Engineer: A valine in a loop lies at the heart of this site, with framework and CDR3 side chains of the starting nanobody gathered around it. The target is the E3 ubiquitin-protein ligase SINA-like 2, from Brassicaceae.

Target sequence: MRNKCPACTLPIGNYRSRIMERVVTAVVVPCPNAKHGCKEKFSYGKELAHEKKCAFAPCYCPARNCNYSGVYKDLYSHYDVKHRVTSDNFSCGYPHNACVSVREGLLVLEEYRDGPLVVVQSFKEPQGVCVSVNCIAPSAPGVVKYSYELSYSRGGNNMTFGSGEMNRIRKVSFETPEKDFMLIPYYHQGEVNVLKVLNICIRRVVEEEAEEEEEEHEDEEEEDEDED

Starting nanobody: EVQLVESGGGLVQAGGSLRLSCAASGRTSDIDLVGWFRQAPGKERTFVARIWRTIDFTYYADSVKGRFTISRDNAKNTVYLQMNSLKPEDTAIYYCAAVLEEDYASGIAYWGQGTQVTVSS

Modelled complex:
Amino acid sequence: MRNKCPACTLPIGNYRSRIMERVVTAVVVPCPNAKHGCKEKFSYGKELAHEKKCAFAPCYCPARNCNYSGVYKDLYSHYDVKHRVTSDNFSCGYPHNACVSVREGLLVLEEYRDGPLVVVQSFKEPQGVCVSVNCIAPSAPGVVKYSYELSYSRGGNNMTFGSGEMNRIRKVSFETPEKDFMLIPYYHQGEVNVLKVLNICIRRVVEEEAEEEEEEHEDEEEEDEDED
Amino acid sequence: EVQLVESGGGLVQAGGSLRLSCAASGRTSDIDLVGWFRQAPGKERTFVARIWRTIDFTYYADSVKGRFTISRDNAKNTVYLQMNSLKPEDTAIYYCAAVLEEDYASGIAYWGQGTQVTVSS
């Protein structure tokens, strides 16, 4: 556990005086993402916990070799203008039929008007094709949460993978995921380069109002601003 | 590289039909999918329909579903858009776009110059 003051070995929260508590709580610092539009301010020391859950944390364009990054709502407009050829629209609660290449497959789904981008990716592996579904947004209060059901049908057989909460990620990976994917074995597909007859139904998850301040030791990841 | 040439646009009365063609040349065997898009005056370019080159899979915008049909003739390297029951709101410049297999994840496309479709009321 690393709950220690940098200037001494004692935890700040365990060493208290009324004057020191007033001074510490009176110091207000802006969110690290204020340059991206976050107007929230915090007592000293609490801005770090917010940074991980900030709705204005930068997100990255899912298109390979695109260097765009920005707030996730601006990413919607960027993708819709710049990369529209490889995107489909969806409506929550309605099934959507999709077609994705098995080789480096990436399909972006856009909810009408705005929202986080939803990315369907396929990964070819020795045992079959892995299909993942993620949305590009920070894990922040007030950012929409989706659930989804993904299904694949061929030759009279049907496979279904459902998730009660779609992962919210800021940047896609082009490496096969270790979890949260549907595996389609080759004996179901035949020898094809394209996954057809994928069906996805995306729904909004009702968000409960909960405020919890988490103190947990966790390796901080440096925010990587390099867009290569 | 791929070059695309649209043809078949023109003036038509509401309720009428037109058939657009998109002829591809160059690296045509590397094309993975072809789409039609349209741009009305003063508006953003919007998706109309898409077809894959090697499988029977099509996708249509809701505004044209049931009225437009996309099809292909791979021997001629040509994709067609049959437009029936045309409405004045279908008036736009229609563009075709092609995506090569190597560029699929990048969202990079080759675009034609466009063909004007005008639907009079």

How do they meet?

Analyst: All structures and binding effects here are computed, and none is measured. Numbering is sequential along each chain, not by an antibody scheme. That valine is target V85, touched by binder F37, V99, A109 and W111. CDR2 lies against target strands around D88 and C99, while CDR3 reaches target R64 and S101.

Engineer: Take V99L with A105R, in CDR3. V99 rests on target V85, and A105 shares a backbone hydrogen bond with target R64.

Analyst: The variant ranks far worse. L99 still meets V85, but binder W111 no longer does. R105 touches target E104, loses the backbone bond and sits near the positive R64. Repulsion is plausible, though either substitution could be responsible.

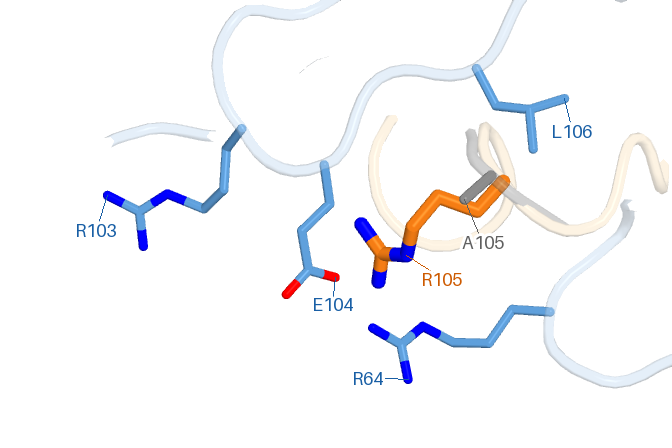
A105R near target R64, R103, E104 and L106, with the old side chain gray, the new one orange and target residues blue. Each close-up shows one of several predicted models, with close polar atoms joined by dashes; a bond that most other predictions lack is treated as absent in the text.

Engineer: What about R50N, F57M and Y59D, in CDR2? R50 bonds to the target's V85 backbone and forms a salt bridge with D88. F57 covers target N97, A98 and C99, while Y59 lies against D88 and H96 and bonds to the N89 backbone.

Analyst: Together they are predicted to impair binding severely, and the model cannot place the nanobody reliably. Removing a positive charge and adding a negative one beside target D88 probably hurts, but two aromatic rings disappear as well.

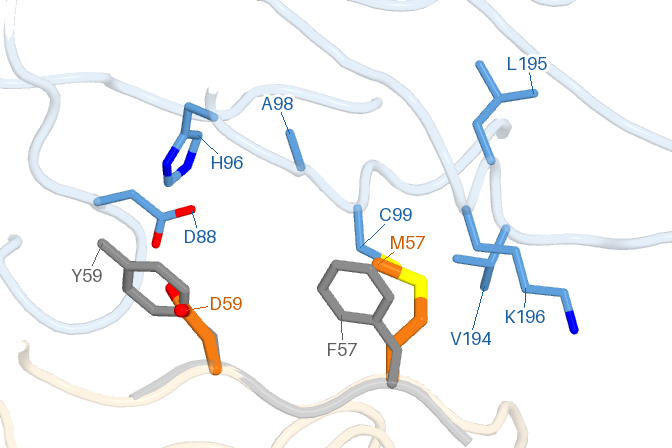
F57M and Y59D laid onto the earlier design's pose, near target D88, H96, A98 and C99.

Engineer: And F57V with Y59P, replacing those same rings over the target strands while keeping R50?

Analyst: A much weaker binder is expected, again with no dependable placement. Valine offers less surface and proline may distort the binder's strand, so R50 apparently cannot compensate.

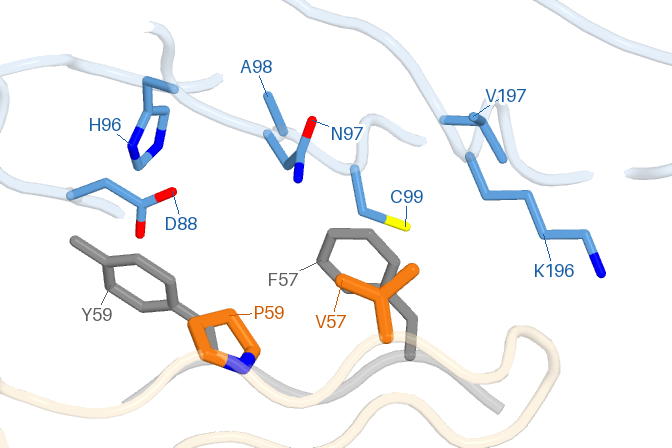
F57V and Y59P laid onto the earlier design's pose, near target D88, H96, N97, A98 and C99.

Engineer: S106K changes a CDR3 serine that only grazes target A63, R64, N65 and H83.

Analyst: It is predicted to improve binding, and this variant becomes the parent sequence. K106 lies along target R64, and the backbones of binder K106 and G107 now bond to H83. The long side chain may help seat the loop despite sharing arginine's charge.

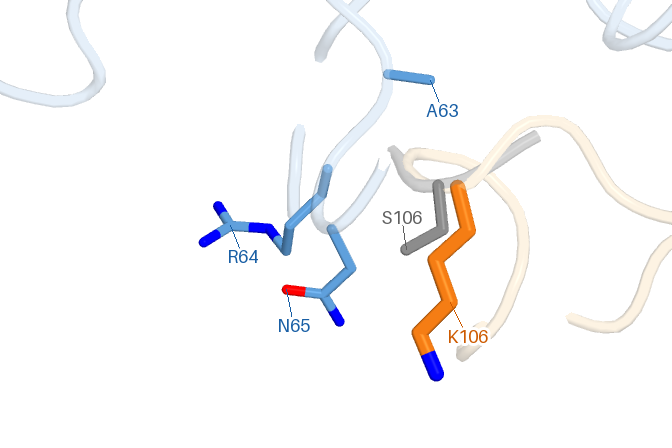
S106K beside target A63, R64 and N65.

Engineer: How do R53W and E101Q fare? R53, in CDR2, has no lasting contact with the target, whereas E101, in CDR3, forms a salt bridge with target R103.

Analyst: The variant is superior by the score, so both enter the parent sequence. W53 stays clear of the target, Q101 touches R103 without the charge pairing, and binder Y104 gains a bond to the target's L106 backbone. These contacts do not clearly explain the gain or which substitution supplies it.

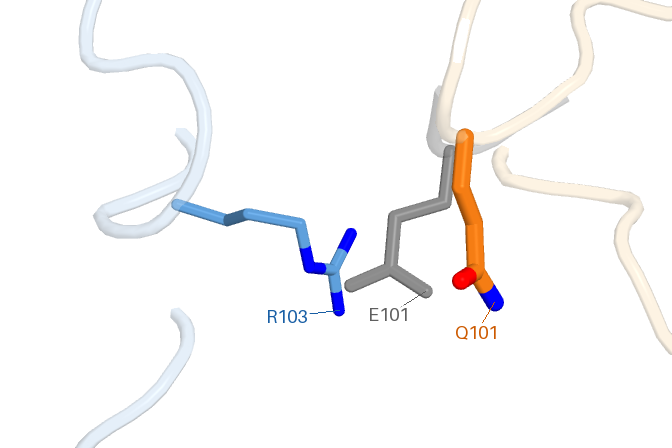
E101Q beside target R103.

Engineer: Consider D32L, I55V and I108L. D32, in CDR1, brushes target R103, I55 in CDR2 touches target K196, and I108 in CDR3 skims target V85.

Analyst: This is expected to be a stronger binder, and all three are carried forward. V55 meets both target V194 and K196, while L32 and L108 remain marginal. Binder W52 gains target V100, and Q101 bonds to target S101 and the R103 backbone. Binder Y104 loses its new bond, and V99 loses target T86. A closer fit along the strands may account for the gain, but no single substitution can be credited.

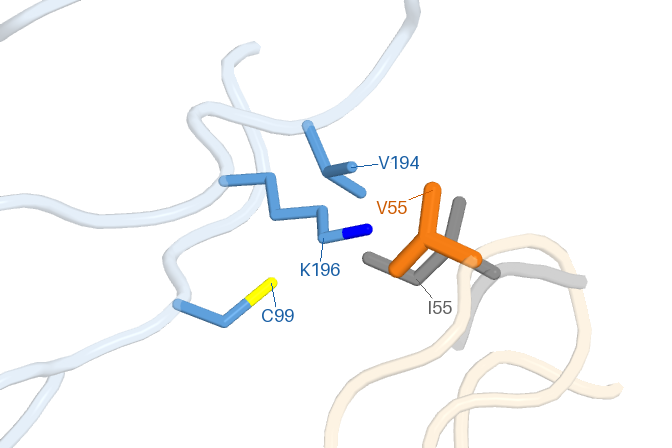
I55V near target C99, V194 and K196.

Engineer: What does G107Y do? That glycine's backbone bonds to target H83.

Analyst: It is predicted to be strongly deleterious. The tyrosine touches target A63, Y79, H83, T86 and L106, yet the backbone bond vanishes and binder K106 shifts from target R64 to N65. Binder V55 and Q101 also lose contacts. The ring probably pries the loop out of position, so more contact need not mean a better fit.

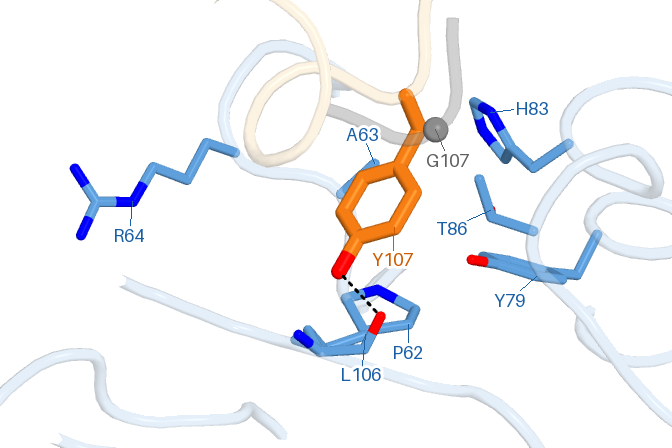
G107Y among target A63, R64, Y79, H83, T86 and L106.

Engineer: W52R replaces the CDR2 tryptophan lying across target C99, V100, S101 and V194.

Analyst: It ranks far below the parent sequence, and the docking becomes uncertain. This largely nonpolar patch likely suits a broad ring much better than a flexible, charged chain.

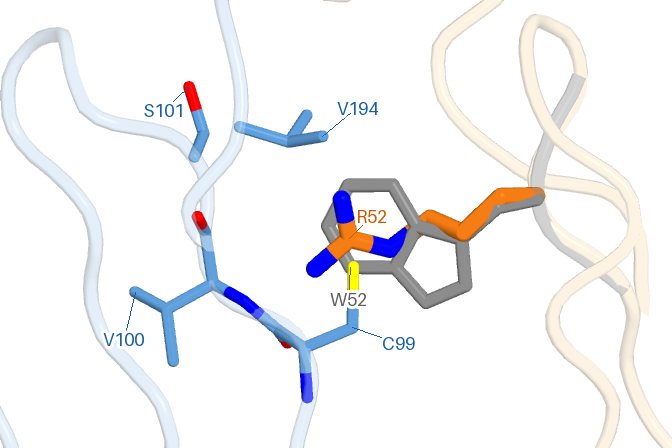
W52R laid onto the earlier design's pose, near target C99, V100, S101 and V194.

Engineer: What of R50L alone? In the parent sequence, R50 pairs with target D88 and bonds to the V85 and S87 backbones, although it sits near the positive R84.

Analyst: Predicted binding is sharply impaired, and no trustworthy arrangement emerges. Leucine can supply neither the salt bridge nor those hydrogen bonds, which seem to outweigh any repulsion from target R84.

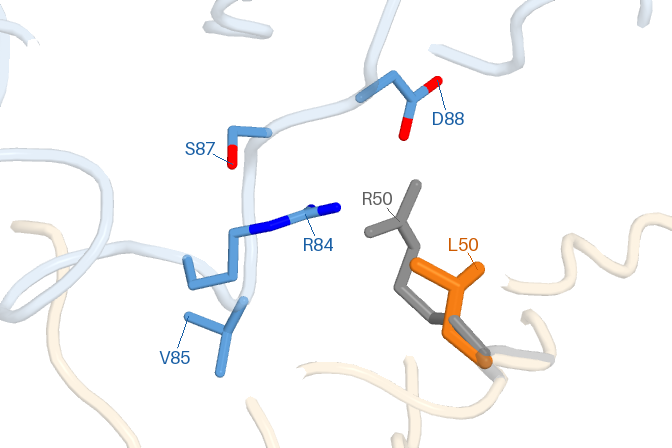
R50L laid onto the earlier design's pose, near target R84, V85, S87 and D88.

Engineer: K106R swaps the lysine that lies along target R64 and bonds through its backbone to H83.

Analyst: The substitution is predicted to be neutral, so the lysine stays. Arginine keeps both interactions, and binder F57 picks up target N97. Either long, basic side chain appears to serve.

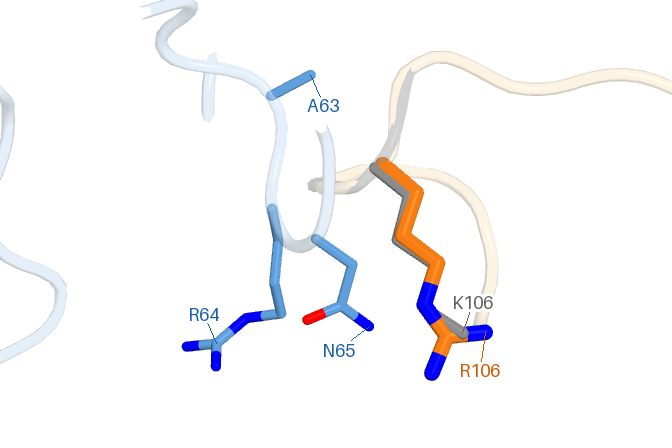
K106R beside target A63, R64 and N65.

Engineer: Suppose V55I, Q101E and L108I restore three starting residues. V55 touches target V194 and K196, Q101 bonds to target S101 and R103, and L108 grazes target H83 and V85.

Analyst: That variant is inferior by the score. I55 moves to target L195, as does binder W52, which loses V100 and V194. E101 trades the hydrogen bonds for a salt bridge with target R103, and I108 remains marginal. Either the shifted packing or that trade could explain the decline.

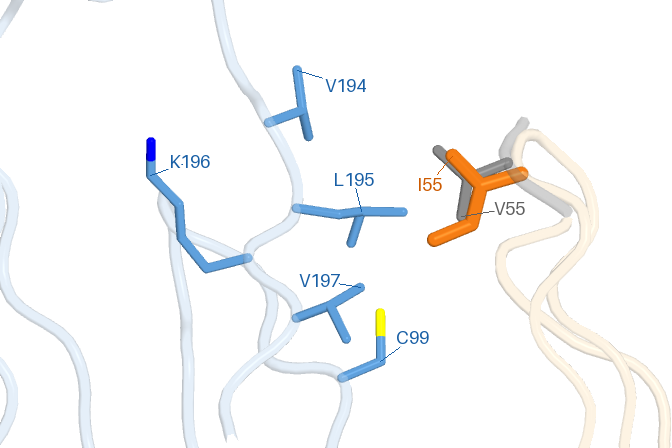
V55I near target C99, V194, L195, K196 and V197.

Engineer: Then Y104D, K106Y and G107I, in CDR3? Y104 rests against target T86, S101 and G105, K106 contacts target R64, and both K106 and G107 bond to target H83.

Analyst: The combination is predicted to be highly deleterious. D104 only skims target E104, Y106 finds no stable partner, and I107 just brushes target T86. The H83 bonds go, along with binder A105's bond to target R64 and A109's contact with V85. The loop seems to lose its seat, though the blame cannot be divided.

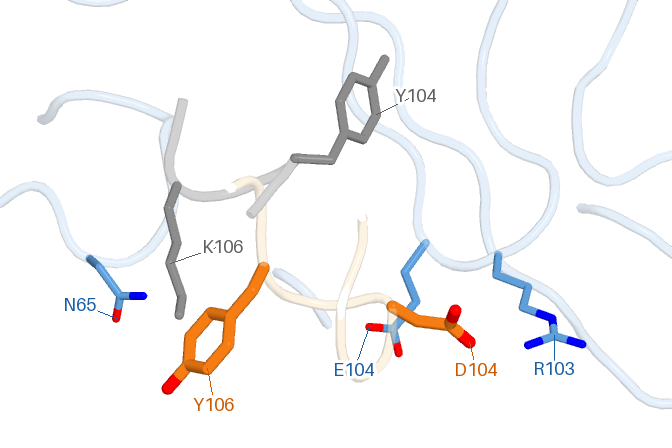
Y104D and K106Y near target N65, R103 and E104, with the old binder laid onto the new pose.

Engineer: How about L32S with W52M? L32 lightly touches target S101, and W52 spans target C99 to S101 plus V194.

Analyst: The pair ranks worse. S32 sits apart from the target, and M52 retains only target C99. Binder Q101 swaps its earlier contacts for a different bond to target R103. As with W52R, losing the broad ring is a likely cause, although L32S may contribute.

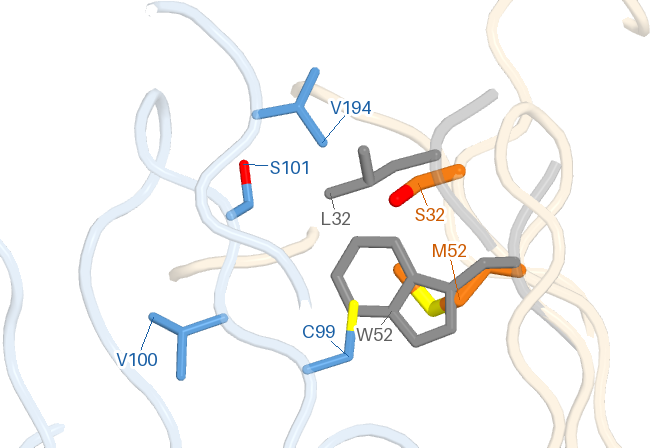
W52M and L32S, with target C99, V100, S101 and V194.

Engineer: F57L changes only the phenylalanine, which now covers target A98, C99 and V197.

Analyst: The result is expected to be a far weaker binder. Leucine keeps C99 and V197 but misses A98. Binder W52 loses target V100 and V194, and V55 also loses V194. The ring probably supports this whole cluster, consistent with the poor variants carrying methionine or valine here.

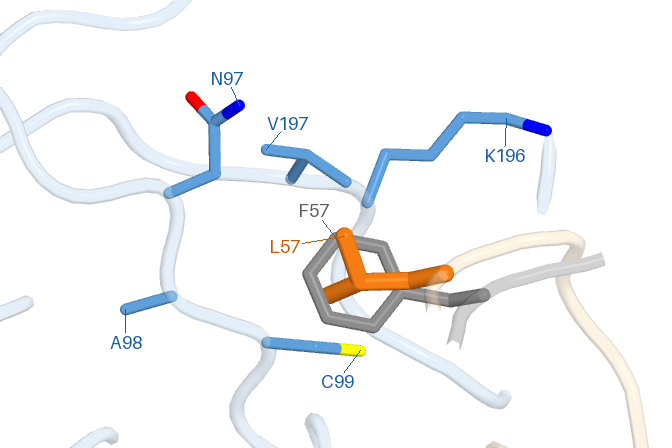
F57L near target N97, A98, C99, K196 and V197.

Engineer: Take R50K with Y59R. R50 bonds to target V85, S87 and D88, while Y59 contacts target D88, H96 and the N89 backbone.

Analyst: They rank about level with the parent sequence, which is retained. K50 preserves the backbone bonds and salt bridge. R59 adds its own bridge to target D88 and bonds to H96 and the N97 backbone, while binder F47 loses target R84. Position 50 apparently needs a positive hydrogen bond donor, and new polar contacts may offset the lost ring at 59.

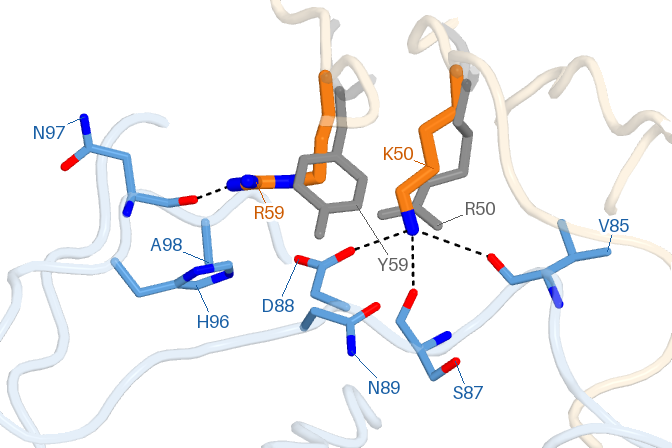
Y59R and R50K near target V85, S87, D88, N89, H96 and N97.

Engineer: And L33R with Q101E? L33, in CDR1, has only slight contact with target V85, and Q101 bonds to target S101 and the R103 backbone.

Analyst: These are predicted to impair binding. R33 bonds to the target's V85 backbone and E101 forms a salt bridge with R103, but the glutamine's bonds disappear and binder V55 loses target K196. Each comparison involving position 101 favors the variant with glutamine, though none isolates it.

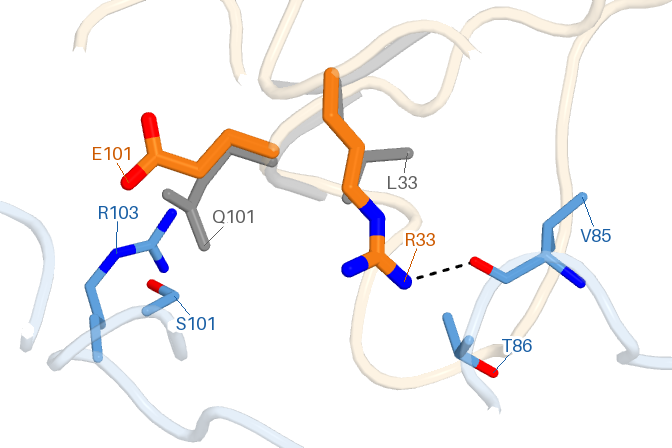
Q101E and L33R near target V85, T86, S101 and R103.

Engineer: A105G trims the alanine whose backbone bonds to that of target R64.

Analyst: The predicted effect is neutral, and alanine stays. Glycine makes the same bond, suggesting that the methyl group adds little.

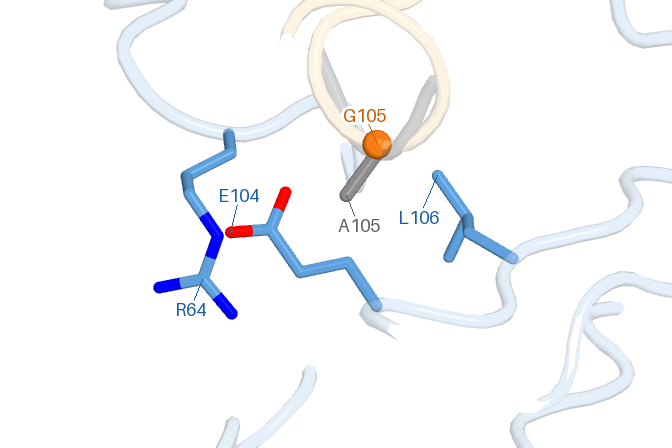
A105G near target R64, E104 and L106.

Engineer: Which design comes out best overall?

Analyst: The one carrying D32L, R53W, I55V, E101Q, S106K and I108L. It ranks far better than the start, and its interface is predicted with confidence.

Final nanobody: EVQLVESGGGLVQAGGSLRLSCAASGRTSDILLVGWFRQAPGKERTFVARIWWTVDFTYYADSVKGRFTISRDNAKNTVYLQMNSLKPEDTAIYYCAAVLQEDYAKGLAYWGQGTQVTVSS

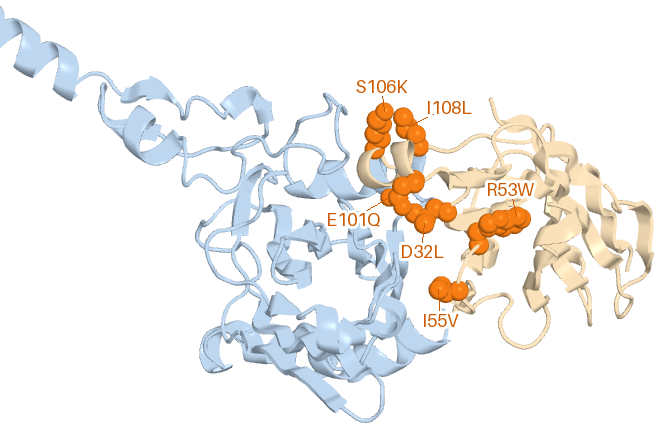
The whole final complex, with the target pale blue, the binder pale orange and side chains that differ from the start as orange spheres.

Engineer: So what does this target want from a binder?

Analyst: The predictions favor a nonpolar surround for target V85, supplied by binder F37, V99, A109 and W111, and a positive residue at binder position 50 to engage target D88 and the nearby backbone. Over the strand patch around target C99, they favor aromatic W52 and F57, with V55 alongside. Binder position 59 takes tyrosine, or arginine when paired with K50.

In CDR3, they favor a small residue at 105, lysine or arginine at 106 and glycine at 107, preserving backbone bonds to target R64 and H83. Glutamine at 101 and tyrosine at 104 are supported less directly. They disfavor losing the charge at 50, replacing the rings at 52 or 57, adding bulk at 107 and, more tentatively, placing arginine at 105 or an acidic residue at 59.